# Mutations at the interface between an antibody Fv and a Bacillales NUDIX domain protein

Target, a NUDIX domain-containing protein from Bacillales: MRNRGATVIIENGRVALIKRTKPHMTYYVFPGGGIESGETPEQAAIRETYEELGVNIRIQRLLKVLEQNGTQHFFLADIVGGNFGTGTGEEYTHTSIERGTYEPVWLDIDDLSSFEVRAREIVDIILS

Starting Fv: VH: QVQLVQSGAEVKKTGSSVKVSCKASGYYFKLSAMHWVRQAPGQALEWMGHFYPYDSDSKYNDKFKGRVTLTVDRSMSTAYMELSSLRSEDTAMYYCKTEYGTGSYWGQGTMVTVSS VL: DIVMTQSPDSLAVSLGERATINCKSSQSLFSDVQKVNLLTWYQQKPGQPPKLLIYWGSNRLSGVPDRFSGSGSGTDFTLTISSLQAEDVAVYYCQNDLKPPYTFGQGTKVEIK

The predicted pose of the binder on its target:
Amino acid sequence: MRNRGATVIIENGRVALIKRTKPHMTYYVFPGGGIESGETPEQAAIRETYEELGVNIRIQRLLKVLEQNGTQHFFLADIVGGNFGTGTGEEYTHTSIERGTYEPVWLDIDDLSSFEVRAREIVDIILS
Amino acid sequence: QVQLVQSGAEVKKTGSSVKVSCKASGYYFKLSAMHWVRQAPGQALEWMGHFYPYDSDSKYNDKFKGRVTLTVDRSMSTAYMELSSLRSEDTAMYYCKTEYGTGSYWGQGTMVTVSS
Amino acid sequence: DIVMTQSPDSLAVSLGERATINCKSSQSLFSDVQKVNLLTWYQQKPGQPPKLLIYWGSNRLSGVPDRFSGSGSGTDFTLTISSLQAEDVAVYYCQNDLKPPYTFGQGTKVEIK
């Protein structure tokens, strides 16, 4: 159970996500990770998004808080620097069959319902 | 291509109200704030407020509170700014604006002229 | 409300010379969350909407000529045009992007001497 900061980034009709591929499943999550000691949820979202996507972001606002396996904070954000797909976080450098792979992707909003995206509540907000 | 197209110029009498529209295209209208900024002739820019279409979260400049109402029609991707109890000092160009990434996208402006 | 004060109100500069515009905020514009100064510079030509030049105090928007630069931090900011061109004749505004109301400076008119 972890408190997390995550980001919702929309550009050109597409959403930035992390594709997770494991032996028996593929699913997509919003960029983000655990909140570290002394960190706000916003700061965790900024740090994790840089680590996972390689981009610097500007937080617009808190979009939604979900109580799923801990408290998850989802922020609307814009990319303001960096290079998408150049993340250097620990997840990118240590993969295993059990942990699977992490791949930053852009998915078309029109296609989101066709993919296993977590958390579904956030997808519902995007699609509503 | 992000586009914001505003309604045409208005001539109004003091004491009446005006409603300016701003039709958006080329970006995800629901999850982006729409800002309204005005500029009296020869004067500085003045931030009036913003509105998030998703959940109607809004902020107003207290200078205008009670007289400014920001709304949206999500199905038409259109934002509205209504200013009531018009005064001659409300004569100005009214802009809608949205921000995306590092960019700032503005409507062409709507001139509102208030006379007695 | 954060008050934004620009100086000078107007400035006449010879072509090719340096133009310097100052902006002072009544409160620091440094964001502890973003770790940057949330200050924006706009250029506005007659009959046009404002056009963004500089965001976060010093970051030039893609497509803005290199002669434009922003500097400063906290409460004191500067926009510099290193070599004024004819097309730079405009009014320039700073804006607080830290918190609402997102107030603007009163503007600085730049003209050719």

Fv residues carry the prefix VH or VL, and unprefixed residues belong to the target. Numbering runs sequentially along each chain and follows no antibody scheme. All structures and effects came from computational prediction of the interface, not from measurement.

In the starting model, CDR-H1 and CDR-H2 covered a hydrophobic surface formed by Ile10, Leu63, Leu76, Ile109, Ile125 and Ile126, and CDR-H2 also met Arg61. CDR-H3 lay against Glu11, Asn12, Arg58 and Val80, while VL reached Glu42, Val80 and the strand from Ile57 to Ile59. Each variant was built on, and compared with, the best design up to that point, termed the current lead.

## CDR-H3 beside Arg58

Mutation of VH Glu99 to Ile ranked better than the starting design. Both side chains only grazed Arg58, so the contacts did not explain the gain, although removing a carboxylate that formed no salt bridge may have lowered the cost of burying this position. The variant became the current lead.

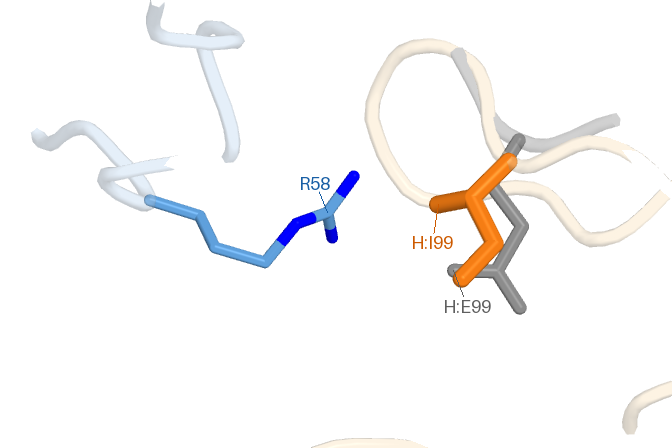
VH Glu99 to Ile beside Arg58, with the old side chain in gray, the new one in orange and the target in blue. Only one of the repeated predictions is pictured each time, with dashes for its possible hydrogen bonds; a bond that most other predictions lack is treated as absent in the text.

VH Gly101 to Gln scored far below the current lead and was discarded. Glutamine kept the backbone hydrogen bond to Arg58 and added a bond to Glu11, while VH Lys30 lost one to Ser128. A side chain here may have crowded the interface or strained a loop shape suited to glycine.

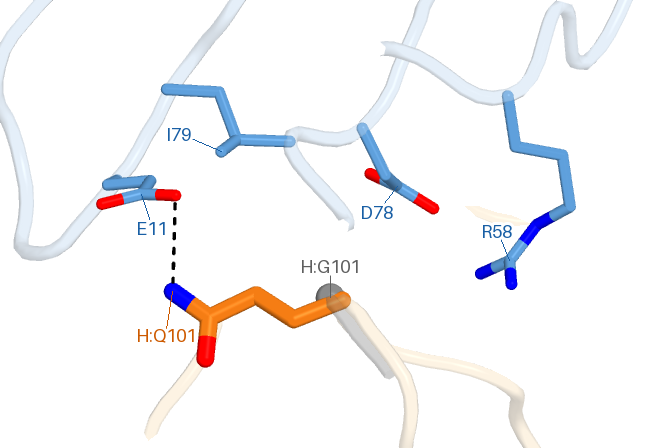
VH Gly101 to Gln, with Glu11, Arg58, Asp78 and Ile79.

## The target's C-terminal helix and Arg61

VH Lys30 to Leu was expected to reduce affinity greatly and was not kept. Lysine had hydrogen-bonded to the backbone of Ile125, Ile126 and Ser128 and to the Ser128 side chain. An ammonium group suits the exposed carbonyls at the end of a helix, to which a leucine side chain cannot donate bonds. The variant could not be placed reliably on the target.

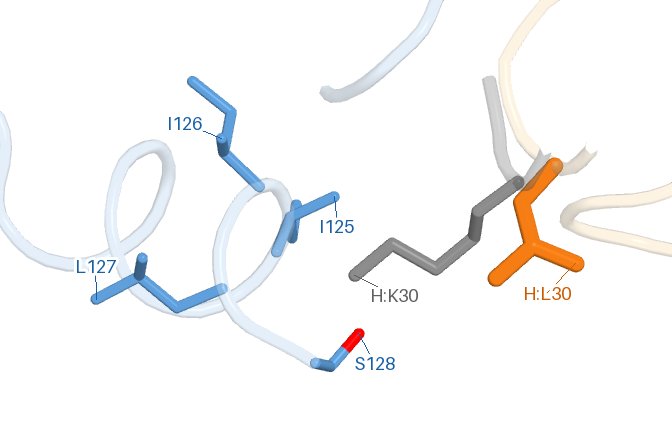
VH Lys30 to Leu, next to target residues Ile125 through Ser128.

VH Tyr54 to Trp was predicted to be harmless, ranking about level with the current lead, which stayed in place. Either ring rested against Leu63 and Ile125, suggesting that the larger one added nothing useful. The bond from VH Lys30 to the Ser128 side chain disappeared again, so that bond alone appeared to matter little.

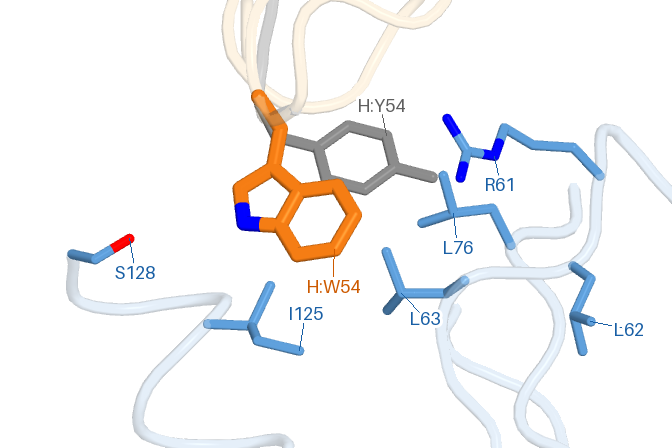
VH Tyr54 to Trp, with Arg61, Leu63, Leu76, Ile125 and Ser128.

VH Tyr54 to Glu ranked far worse, and tyrosine was retained. No dependable binding mode emerged. Since both aromatic residues had been accepted, the likely cause was the exchange of a broad ring for a charge beside the nonpolar Leu63 and Ile125.

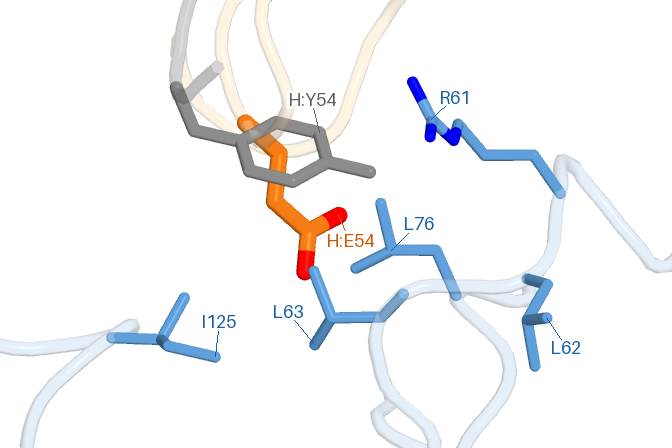
VH Tyr54 to Glu, laid onto the current lead's pose near Arg61, Leu63, Leu76 and Ile125.

The variant carrying VH Asp57 to Ile scored below the current lead and was set aside. A salt bridge with Arg61 gave way to marginal contact, which probably accounted for the decline. Elsewhere, VH Lys30 lost bonds to the Ile125 backbone and the Ser128 side chain, while VH Arg74 gained one to the Ser128 backbone.

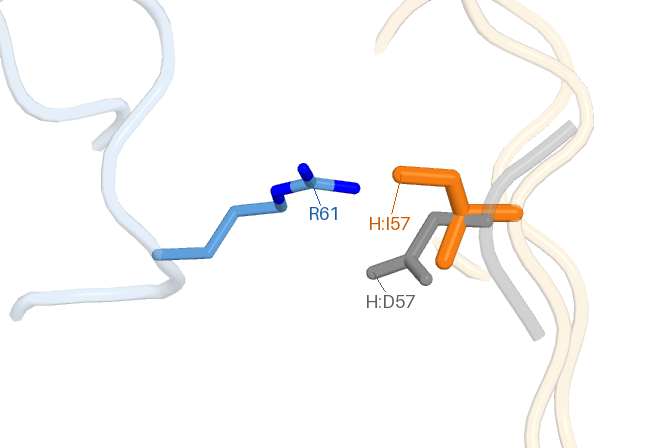
VH Asp57 to Ile, facing Arg61.

## Around Ile10 and the Arg58 to Arg61 strand

VH Tyr100 to Trp was predicted to be harmful and was not adopted. Tyrosine had lain against Glu11 and hydrogen-bonded to the Asn12 backbone. Tryptophan contacted both Ile10 and Glu11 but lacked that bond, and the wider packing apparently did not make up for it.

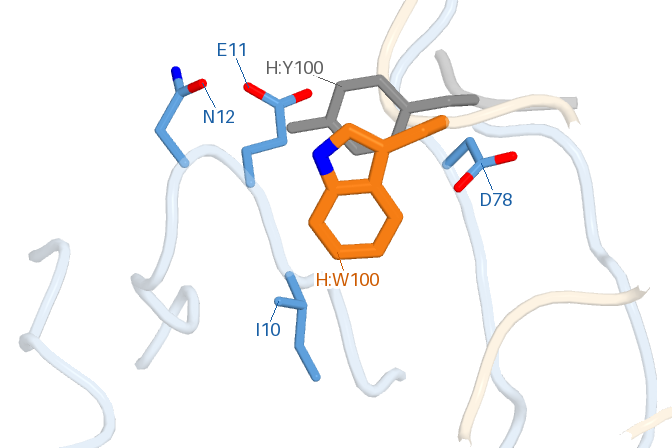
VH Tyr100 to Trp, among Ile10, Glu11, Asn12 and Asp78.

Changing VH Tyr28 to Ile gave a variant that ranked far worse, leaving the current lead unchanged. Tyrosine had covered Ile10 and Ile109 and bonded to the Ile126 backbone, whereas the mutant's position on the target was uncertain. Hydrophobicity alone seemed insufficient, although this mutation removed the ring and the hydroxyl together.

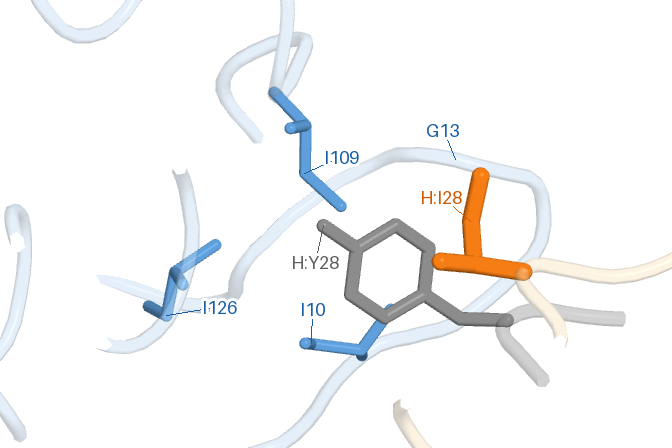
VH Tyr28 to Ile, superimposed on the current lead's pose with Ile10, Gly13, Ile109 and Ile126.

VH Gly101 to Ser was expected to reduce affinity sharply and was rejected. Serine preserved the backbone bond to Arg58 and gained a bond to the Ile79 backbone, while VH Lys30 lost its bond to the Ser128 side chain. As with glutamine, an added hydrogen bond accompanied a poorer result, suggesting that even a small side chain fitted badly.

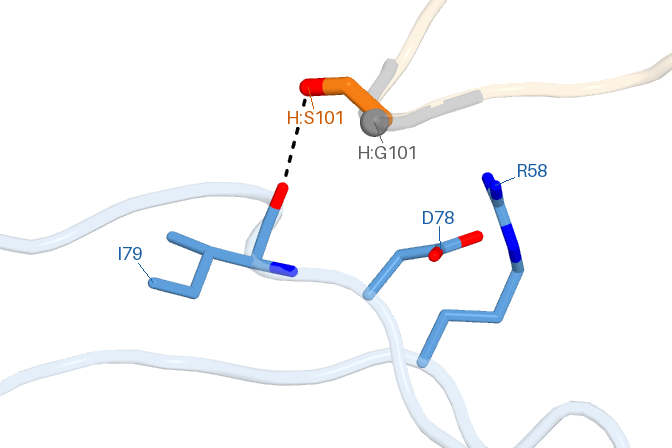
VH Gly101 to Ser, with Arg58, Asp78 and Ile79.

VH Tyr28 to Phe scored above the current lead and was carried forward alongside VH Ile99. Phenylalanine gave up the hydrogen bond to Ile126 and nestled against Ile10, Ile109 and Ile126. Taken with the isoleucine result, this implied that the ring was the important feature and that the nonpolar patch was better served without a hydroxyl.

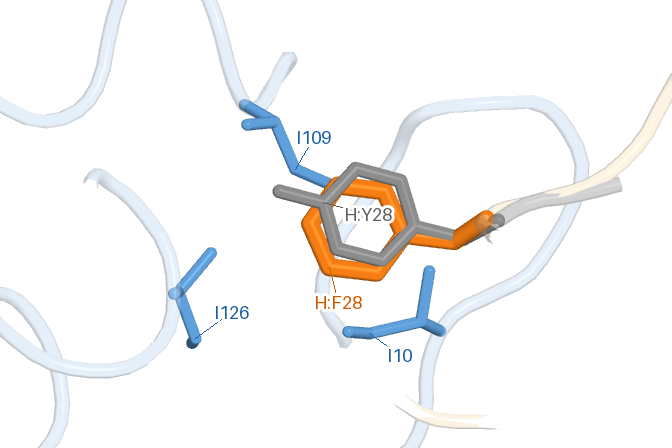
VH Tyr28 to Phe, with Ile10, Ile109 and Ile126.

VH Asp57 to Arg was predicted to be very harmful, so aspartate stayed. It had both packed against Arg61 and formed a salt bridge with it, and the mutant yielded no trustworthy model of the complex. Repulsion between the arginines would explain why reversing the charge cost more than removing it with isoleucine.

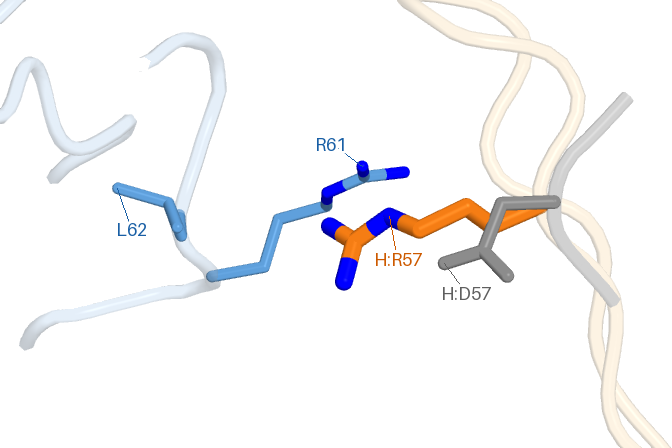
VH Asp57 to Arg, laid onto the current lead's pose beside Arg61 and Leu62.

With VH Gly101 mutated to Val, the design ranked far worse and was dropped. Glycine had bonded through its backbone to Arg58, but the valine complex was too uncertain for contacts to be assigned. Long, small and branched replacements had now all fared badly, consistent with a need for glycine's compactness or backbone freedom.

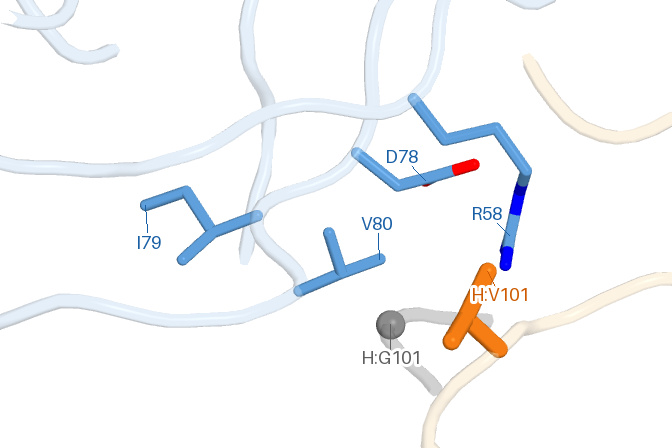
VH Gly101 to Val, overlaid on the current lead's pose with Arg58, Asp78, Ile79 and Val80.

## The sheet surface at Gln60, Leu76 and Asp78

VH Ser32 to Tyr was expected to enhance affinity, and this variant became the current lead. Serine had scarcely reached Gln60, whereas tyrosine lay across Gln60, Leu76 and Asp78 and hydrogen-bonded to Asp78, apparently filling unused space.

Neighboring contacts shifted as well. VH Ile99 now packed against Arg58 and bonded through its backbone to Gln60, and VH Tyr100 bonded to the Ile10 backbone. Packing was lost between VH Tyr54 and Leu63 and between VH Asp57 and Arg61.

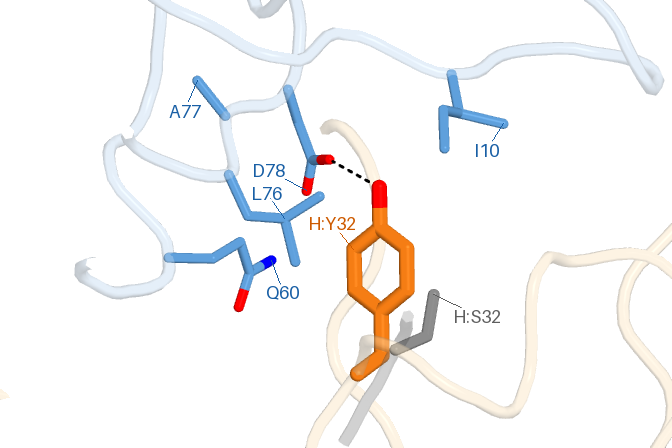
VH Ser32 to Tyr, with Ile10, Gln60, Leu76 and Asp78.

## The VL side of the interface

VL Gln34 to Val scored far below the current lead and was not retained. Glutamine had hydrogen-bonded to the backbone of Ile57 and Ile59, a role suited to an amide that can both donate and accept. Valine touched Ile46 instead, and loss of the strand bonds was the probable cause of the decline. Packing of VH Ile99 against Arg58 and of VH Tyr100 against Asp78 also disappeared.

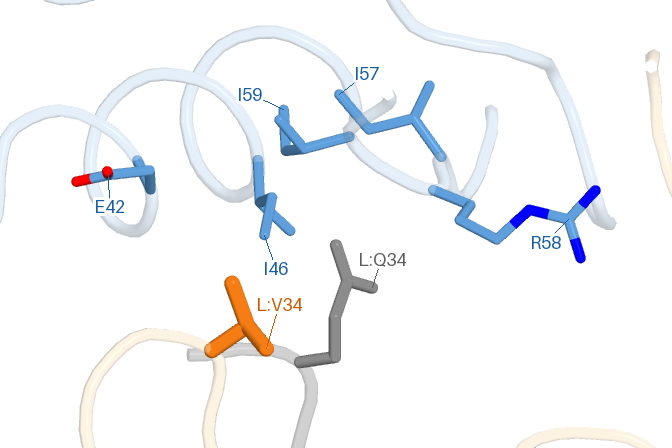
VL Gln34 to Val, near Glu42, Ile46, Ile57, Arg58 and Ile59.

The framework mutation VL Tyr55 to Arg ranked worse and was discarded. In the current lead, tyrosine only brushed Arg58 and Val80. Arginine brought a positive charge close to Arg58, which was presumably repulsive. VH Ile99 lost its packing with Arg58, as did VH Tyr32 and VH Tyr100 with Asp78, although VH Tyr54 regained Leu63.

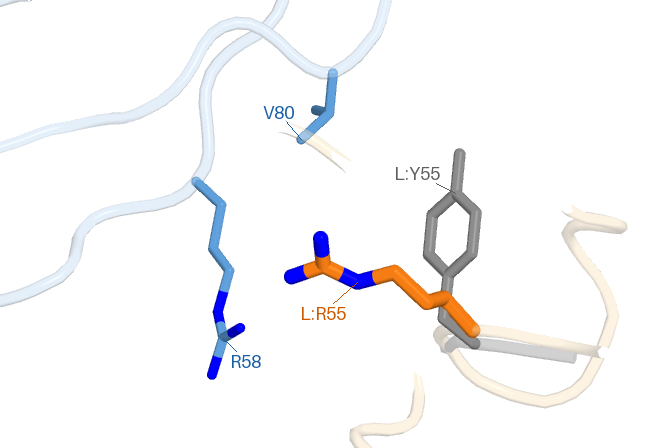
VL Tyr55 to Arg, beside Arg58 and Val80.

## The helix end at Ser128

VH Lys30 to Asn was predicted to be harmful, and lysine was kept. Asparagine made only slight contact with Ser128 and none of lysine's hydrogen bonds. VH Arg74 gained a bond to Ser128, but VH Tyr32 and VH Tyr100 no longer packed against Asp78, nor VH Ile99 against Arg58. Together with the leucine result, this suggested that the helix end called for both reach and a charged donor.

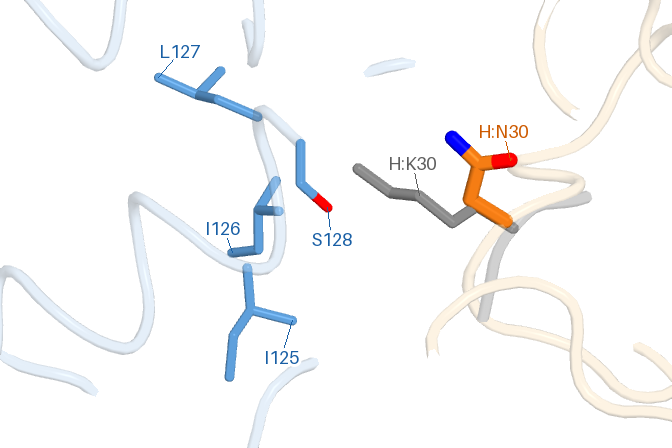
VH Lys30 to Asn, next to target residues Ile125 through Ser128.

## The interface as a whole

The best design combined VH Glu99 to Ile, VH Tyr28 to Phe and VH Ser32 to Tyr. It ranked far better than the starting Fv, and its interface was predicted with confidence.

Final Fv: VH: QVQLVQSGAEVKKTGSSVKVSCKASGYFFKLYAMHWVRQAPGQALEWMGHFYPYDSDSKYNDKFKGRVTLTVDRSMSTAYMELSSLRSEDTAMYYCKTIYGTGSYWGQGTMVTVSS VL: DIVMTQSPDSLAVSLGERATINCKSSQSLFSDVQKVNLLTWYQQKPGQPPKLLIYWGSNRLSGVPDRFSGSGSGTDFTLTISSLQAEDVAVYYCQNDLKPPYTFGQGTKVEIK

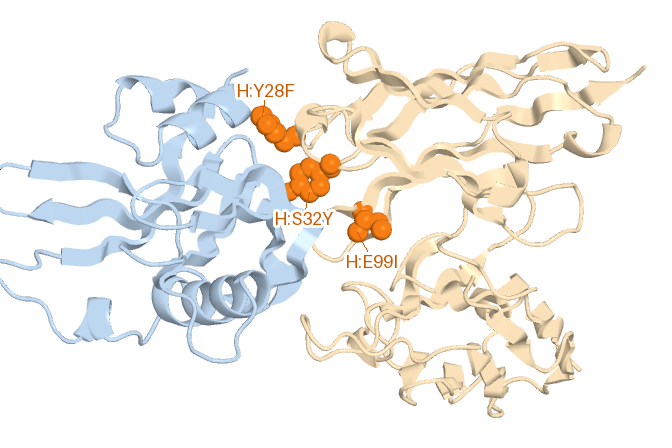
The final complex, with the target in pale blue, the Fv in pale orange and the side chains of VH Phe28, VH Tyr32 and VH Ile99 as orange spheres.

The predictions favored aromatic rings on this target's nonpolar surfaces: Phe at VH position 28 against Ile10, Ile109 and Ile126, Tyr at VH 32 across Gln60, Leu76 and Asp78, and Tyr or Trp at VH 54 against Ile125. Around these, they favored polar groups matched to specific partners, namely VH Lys30 at the helix end, VH Asp57 at Arg61, VH Tyr100 at the backbone near Ile10, and VL Gln34 at the backbone of Ile57 and Ile59. Beside Arg58, they preferred Ile to Glu at VH 99, and Gly at VH 101 to every replacement tried. VH Leu31, VH Asp55 and VL Trp56 were among the other contacting residues, but were not varied.

The changes they disfavored were a side chain at VH 101, loss of the ring at VH 28 or VH 54, positive charge next to Arg58 or Arg61, and replacement of a matched polar group with one unable to make the same bonds.